# Fitting a minibinder to a DUF1492 domain-containing protein

The site on this DUF1492 domain-containing protein poses a problem of mixed chemistry. Its largely helical surface places aromatic and aliphatic side chains right beside serine and asparagine, with charged residues nearby. A binder has to cover the greasy parts while compensating any polar groups it cuts off from water.

Target sequence: MTADEYLGQYRLIEAEIKQREKLINRMRREIFSGPTDNVIANIDGAIRGGNSNYWDDRSLEQYKDELGKQEKKVKAYRKFQMDVIKQIDSMESRIDRVILYSKYIDGLTWEEVAKETGYSFGYARGYLKSVALNHFFIKYNKQFYKINSK

Starting binder, 94 residues: GKKSPKEKKEDKEELKALKKQFRANLNYIYEDFEDLKKKSKDGKISEKDYEKELKYIRLNKEDTAKAFPKYKKQLKKDLNKMEKKMEKVRKKND

Predicted starting complex, target first:
């Protein structure tokens, strides 16, 4: 796994984190409010239970289990993102930190990275990119992992 | 056999990653040479800017050799060949 492949995962998972957080919030609301069921077919004569149990116990437990799985996935994704930020912050070179943060955390184009650093596009993409990625690889390659491999 | 199967697999993956990173960096250097060659051929770069860009490519070569000492000789051979091609193109445009 190259440094570009490892660092590139940061932004690839960002949209998935947002989608899963929305799902988690919806699931939490449904656990409090009860499920929206389509059992209306028998409603005309069936409204007589004094029980306010809107969840079957097995269904609620399965839903809580699924919520827990979603929370665990988001936690792992957030840990990966934090690991990347800490690794970049620990690099000795200021320009390496700026280049990698701008490209892989902020998602800037190489033209925008060049403008932010005050260098030409060819210098930033061709030289500064290579140097920063090589320094990152040398320091952290043994800590690289794929975020979605179980 | 001094190493476990797990340790041998980890060593093989580490070497594979190192080779892949070196190849990626070598491709960046080739792309920069090709871009510079095209600018020179098209007359879209001053002689001063050409020498600056070539200096940056050579600095990248030096840093790459430090990062990947196993590939230092291959890197020097490949890039000297590319530099000679660049000089031939530049002389034809003069």
């Amino acid at each position: 796994m190259t440094a570009d492949e490892y660092l590139g995962q940061y932004r690839l998972i960002e949209a998935e984190i947002k989608q899963r957080e929305k799902l988690i919030n919806r699931m939490r609301r449904e656990i409090f409010s009860g499920p929206t069921d389509n059992v209306i077919a028998n409603i005309d004569g069936a409204i007589r239970g004094g029980n306010s149990n809107y969840w079957d116990d097995r269904s609620l437990e399965q839903y809580k289990d699924e919520l827990g799985k979603q929370e665990k996935k988001v936690k792992a994704y957030r840990k990966f993102q934090m690991d990347v930020i800490k690794q970049i912050d620990s690099m000795e070179s200021r320009i390496d930190r700026v280049i990698l943060y701008s490209k892989y955390i902020d998602g800037l184009t190489w033209e925008e990275v060049a403008k932010e650093t005050g260098y030409s596009f060819g210098y930033a993409r061709g030289y500064l990119k290579s140097v920063a990625l090589n320094h990152f690889f040398i320091k952290y390659n043994k800590q690289f992992y794929k975020i979605n491999s179980k | 056999g001094k190493k476990s199967p797990k340790e041998k697999k980890e060593d093989k993956e580490e070497l594979k990653a190192l080779k892949k990173q070196f190849r990626a960096n070598l491709n960046y250097i080739y792309e920069d040479f090709e871009d510079l060659k095209k600018k020179s051929k098209d007359g879209k770069i001053s002689e001063k800017d050409y020498e600056k860009e070539l200096k940056y490519i050579r600095l990248n070569k030096e840093d790459t050799a430090k990062a990947f000492p196993k590939y230092k000789k291959q890197l020097k051979k490949d890039l000297n060949k590319m530099e000679k091609k660049m000089e031939k193109v530049r002389k034809k445009n003069d």

All structures and binding outcomes here come from computation, not measurement.

The binder meets the site mainly through two helices. Helix 1 reaches the target's N-terminal residues and a stretch running from R125 to K142, while helix 2 lies against target Y123, G126, Y127, S130 and V131. Each variant makes one replacement in the template, meaning the best design so far, and is compared with it.

## Q21M

The binder carrying Q21M is predicted to underperform the template in binding the target. Binder Q21, on helix 1, hydrogen-bonds to the backbone of target A3 and to target N134, and rests against target F137. Methionine has similar reach but lacks the amide that links these parts of the target, which probably explains the loss. The variant has no reliable modelled pose, and Q21 stays.

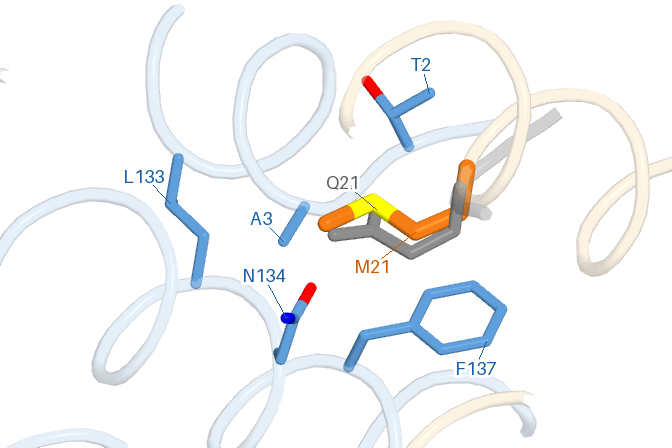
Q21M, with the old side chain in gray, the new one in orange, and target T2, A3, L133, N134 and F137 in blue. Only one of the repeated predictions is pictured each time, with dashes for its possible hydrogen bonds; the discussion ignores those that don't recur across predictions.

## Y28F

Y28F is expected to leave the binder holding the target about as tightly as before. Either ring at this helix 1 position lies against target K129 and L133, suggesting that the hydroxyl adds little. With no clear gain, the template keeps tyrosine.

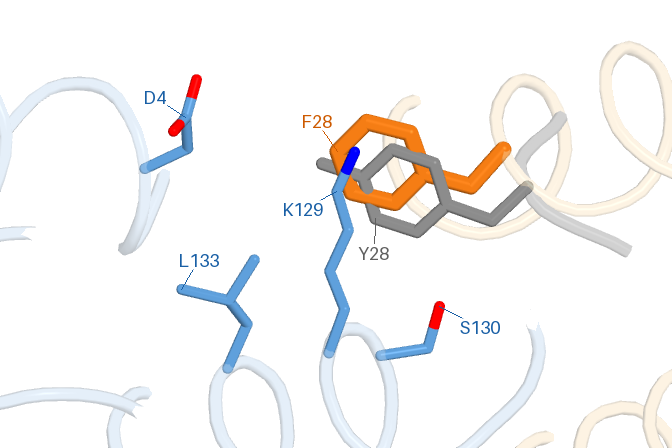
Y28F beside target D4, K129, S130 and L133.

## N25Y

Put simply, N25Y makes predicted binding much weaker. Binder N25, on helix 1, hydrogen-bonds to target S130 and N134. The tyrosine variant cannot be placed with confidence, but a reasonable inference is that its large ring does not fit where a short amide meets the target helix. It is dropped.

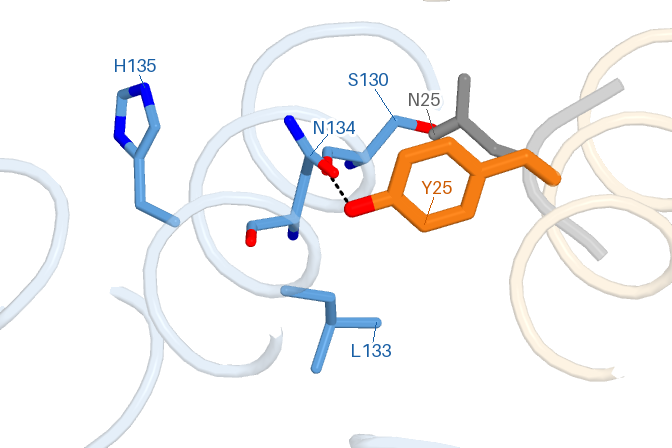
N25Y with target S130, L133, N134 and H135.

## D63F

For binding to this target, D63F is computed to be strongly favorable. The aspartate, on binder helix 2, hydrogen-bonds to target Y127 and touches target V131. Phenylalanine gives up the hydrogen bond, keeps V131, and extends across target N134 and H135.

The ring probably helps by covering more of the target helix, and it may also spare the cost of stripping water from a carboxylate next to valine. A hydrogen bond can evidently be worth trading for better packing. D63F enters the template.

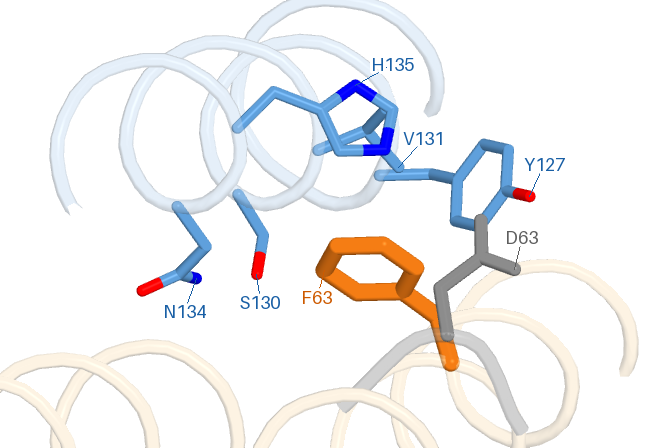
D63F among target Y127, S130, V131, N134 and H135.

## Y56F

What Y56F does to modelled binding, relative to the new template, is essentially nothing. Both side chains at this helix 2 position sit against target G122 and Y123. Glycine leaves backbone exposed for a flat ring to cover, a job that needs no hydroxyl. Y56 is retained.

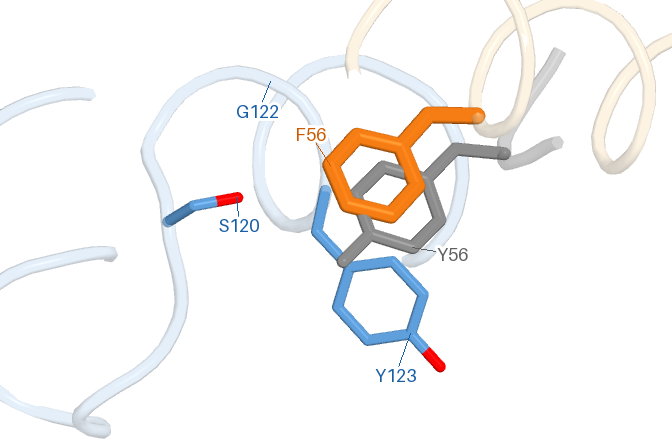
Y56F near target S120, G122 and Y123.

## A17V

The A17V variant matches the template in predicted binding. Alanine on binder helix 1 already touches target F137, and valine touches the same ring without finding another partner. The extra bulk appears to be tolerated but unrewarded, so alanine stays.

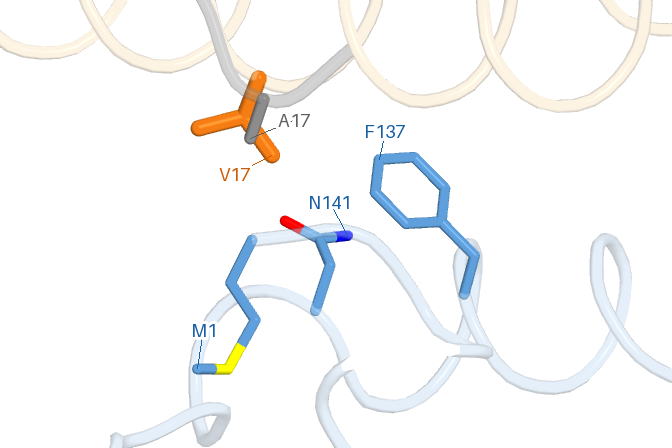
A17V with target M1, F137 and N141.

## A24P

A24P is expected to leave the binder gripping the target far less tightly. Binder A24 only grazes target T2, so there is little direct contact to lose. It does lie within helix 1, however, where proline would remove a backbone hydrogen-bond donor and could bend the segment carrying binder Q21, N25 and Y28. No dependable pose is available to confirm this, and the replacement is discarded.

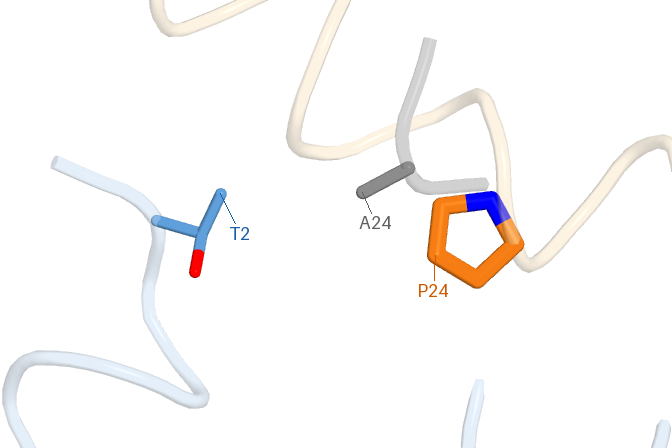
A24P next to target T2.

## Q21Y

In plain terms, Q21Y makes the binder stick much more weakly in the prediction. Glutamine's hydrogen bonds to the target A3 backbone and to target N134 depend on a precisely placed amide. Tyrosine can also hydrogen-bond, but its hydroxyl sits at the end of a bulky, rigid ring and probably cannot reproduce that geometry. The variant's own contacts are uncertain, and the template is unchanged.

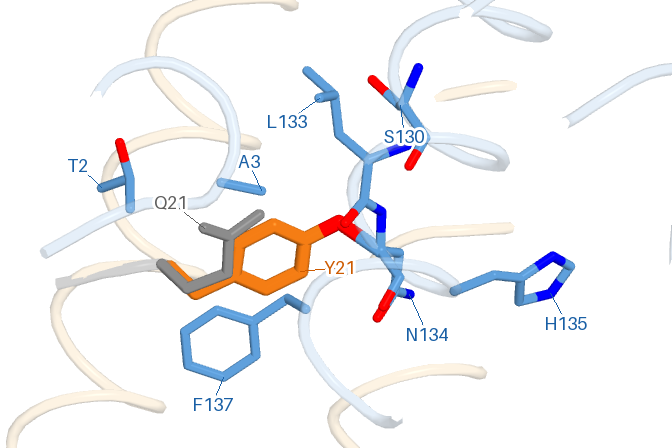
Q21Y with target residues including T2, A3, N134 and F137.

## N25S

The computed effect of N25S on binding is favorable. Asparagine hydrogen-bonds to target S130 and N134, whereas serine keeps only the bond to N134, so the contacts alone do not explain the gain. One possibility is that space is tight and a smaller polar residue lets the helices settle together, which would also fit the poor result with tyrosine. The template now carries N25S/D63F.

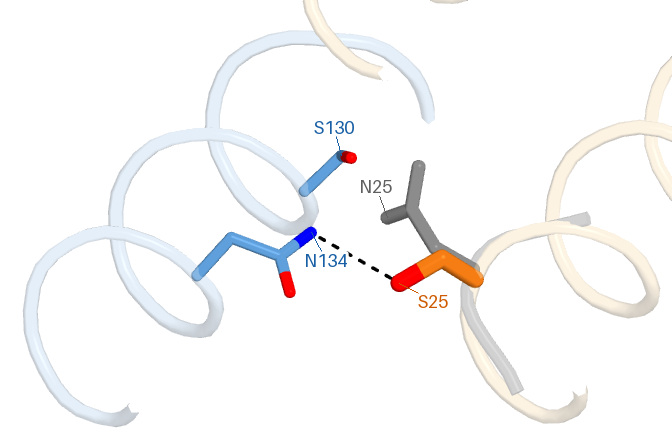
N25S beside target S130 and N134.

## D94N

D94N does essentially nothing to predicted binding. This is the binder's last residue, in a loop, and neither the acid nor the amide keeps a lasting contact with the target. The replacement is not carried forward.

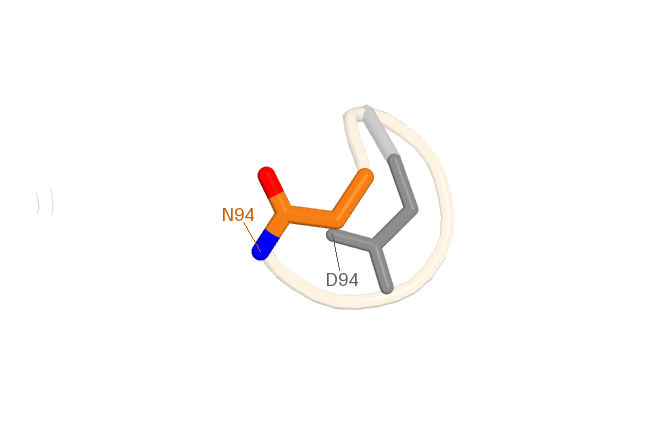
D94N, with no target residue close enough to draw.

## K92E

With K92E, the binder is modelled as binding on a par with the template. Position 92, on helix 3, has no stable target contact with either charge, which probably explains why the reversal matters so little. Elsewhere, binder Y56 picks up a contact with target G122, without evident benefit. K92 stays.

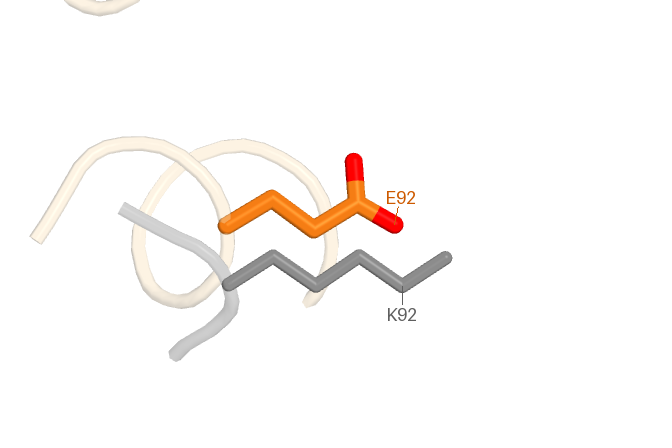
K92E, with no target residue within drawing range.

## A67D

A67D is predicted to leave the binder much more loosely bound. Alanine, on helix 2, just brushes target I138, while aspartate presses against both I138 and N134. Binder F63 also changes partners, losing target N134 and H135 and gaining target Y127.

The likely trouble is a charge pushed against isoleucine, together with disturbed packing of the phenylalanine one helical turn away. A residue that hardly touches the target is not necessarily free to change. Alanine is kept.

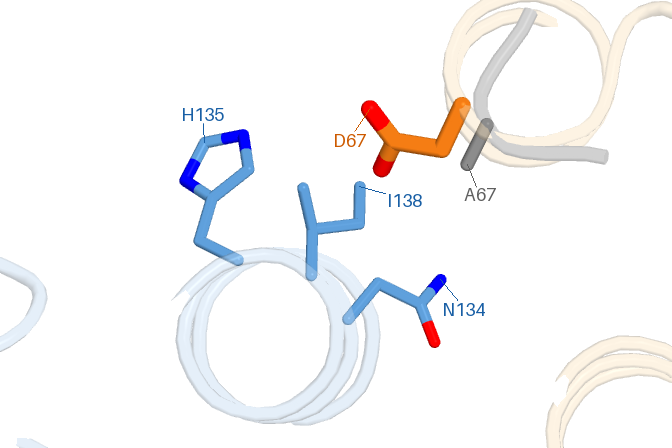
A67D with target N134, H135 and I138.

## Q21L

Simply stated, Q21L greatly weakens computed binding. In this template, binder Q21 lies against target T2 and F137 and still hydrogen-bonds to the target's A3 backbone and N134. Leucine might supply nonpolar contact, but its side chain cannot make those bonds. No trustworthy pose emerges, though loss of the amide would account for leucine, methionine and tyrosine alike. Q21 remains.

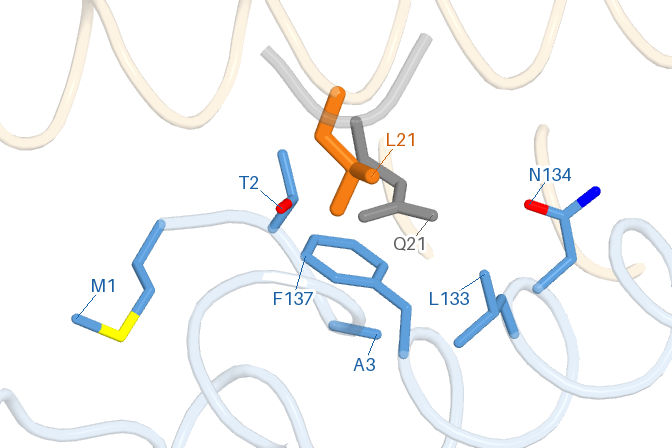
Q21L among target M1, T2, A3, L133, N134 and F137.

## D32E

For predicted binding, D32E is about neutral. Binder D32, on helix 1, forms a salt bridge with target R125, whereas the longer glutamate lies against target G126 instead. The new contact may offset the lost one, or the bridge may matter little because binder D35 also pairs with R125. The template keeps aspartate.

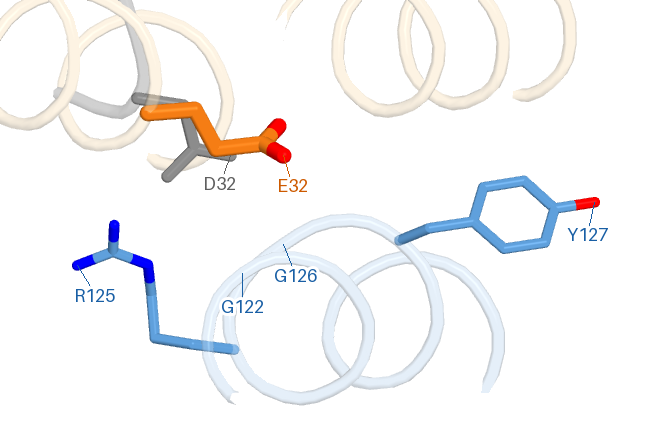
D32E near target G122, R125, G126 and Y127.

## A17V on the N25S/D63F template

What A17V does to computed binding in this background is again next to nothing. Valine, like alanine, contacts target F137, and binder Y56 gains a contact with target G122. Neither produces a clear advantage, so A17 is retained.

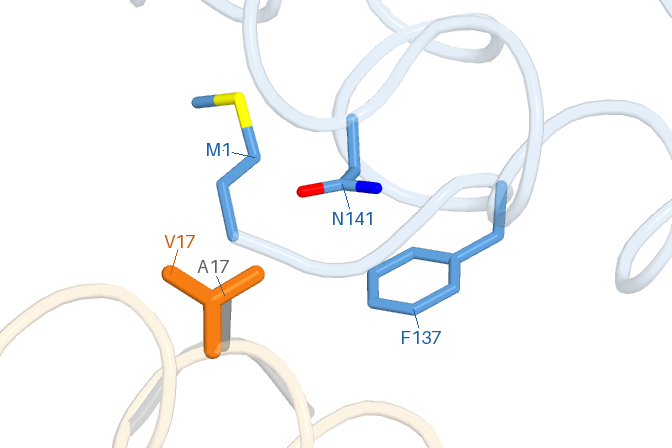
A17V beside target M1, F137 and N141.

## Y28K

The binder carrying Y28K is predicted to fall far short of the template in binding. Tyrosine covers target K129 and L133, as phenylalanine also does. Lysine offers no broad ring face and would bring positive charge near target K129 and R125. Either effect could be responsible, and the variant's placement is too uncertain to separate them. Y28 stays.

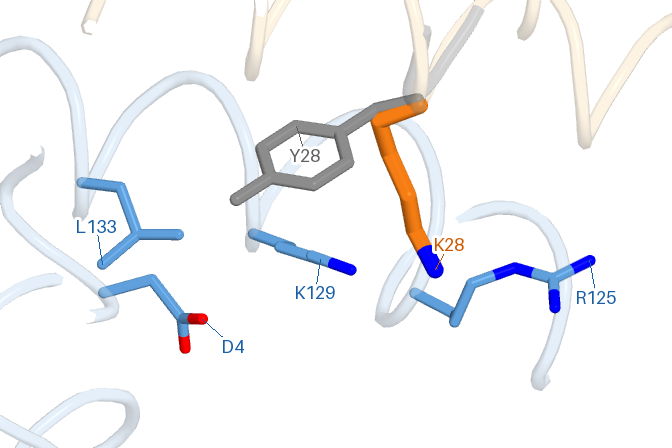
Y28K laid onto the earlier design's pose, with target D4, R125, K129 and L133.

## Y56F on the N25S/D63F template

Y56F is expected to leave binding about as tight as the template's. Here the tyrosine contacts target Y123, and phenylalanine contacts both G122 and Y123. The G122 contact also appears with K92E and A17V, so it seems to come and go with little consequence. The replacement is not adopted.

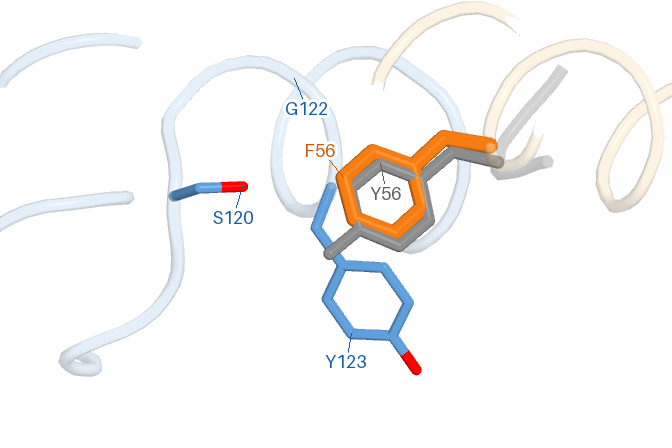
Y56F with target S120, G122 and Y123.

## What this target wants from a binder

The best design overall is N25S/D63F. It is predicted to bind far better than the starting binder, and its interface is modelled with confidence.

Final sequence: GKKSPKEKKEDKEELKALKKQFRASLNYIYEDFEDLKKKSKDGKISEKDYEKELKYIRLNKEFTAKAFPKYKKQLKKDLNKMEKKMEKVRKKND

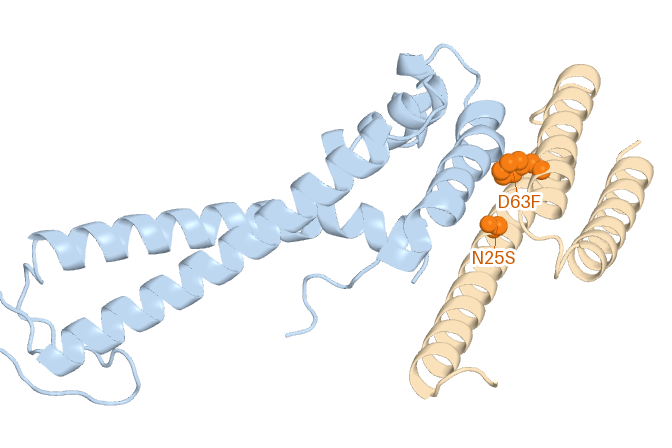
The final complex, with the target in pale blue, the binder in pale orange, and the N25S/D63F side chains as orange spheres.

The predictions favor a closely fitted polar center around target N134. Binder position 21 does best as glutamine, linking N134 to the target's A3 backbone, and position 25 does best as a small polar residue, with serine ahead of asparagine.

Around that center, they favor aromatic packing: phenylalanine at binder position 63 against target V131, N134 and H135, and either tyrosine or phenylalanine at position 28 against target K129 and L133. Either ring also serves at binder position 56, and alanine or valine at 17.

Binder E14, K20 and D35 add salt bridges to target K142, E5 and R125, respectively. Binder L59 rests on target Y127, binder N60 hydrogen-bonds to the target's G126 backbone and S130, and binder F68 touches target N134. These positions are not varied, so their preferences remain open.

The predictions argue against replacing the binder's amide at 21, putting a bulky ring at 25, introducing proline at 24, trading the ring at 28 for lysine, or placing aspartate at 67, where a small nonpolar residue appears to suit target I138. Changing the charge at binder positions 92 and 94, away from the interface, brings no expected gain.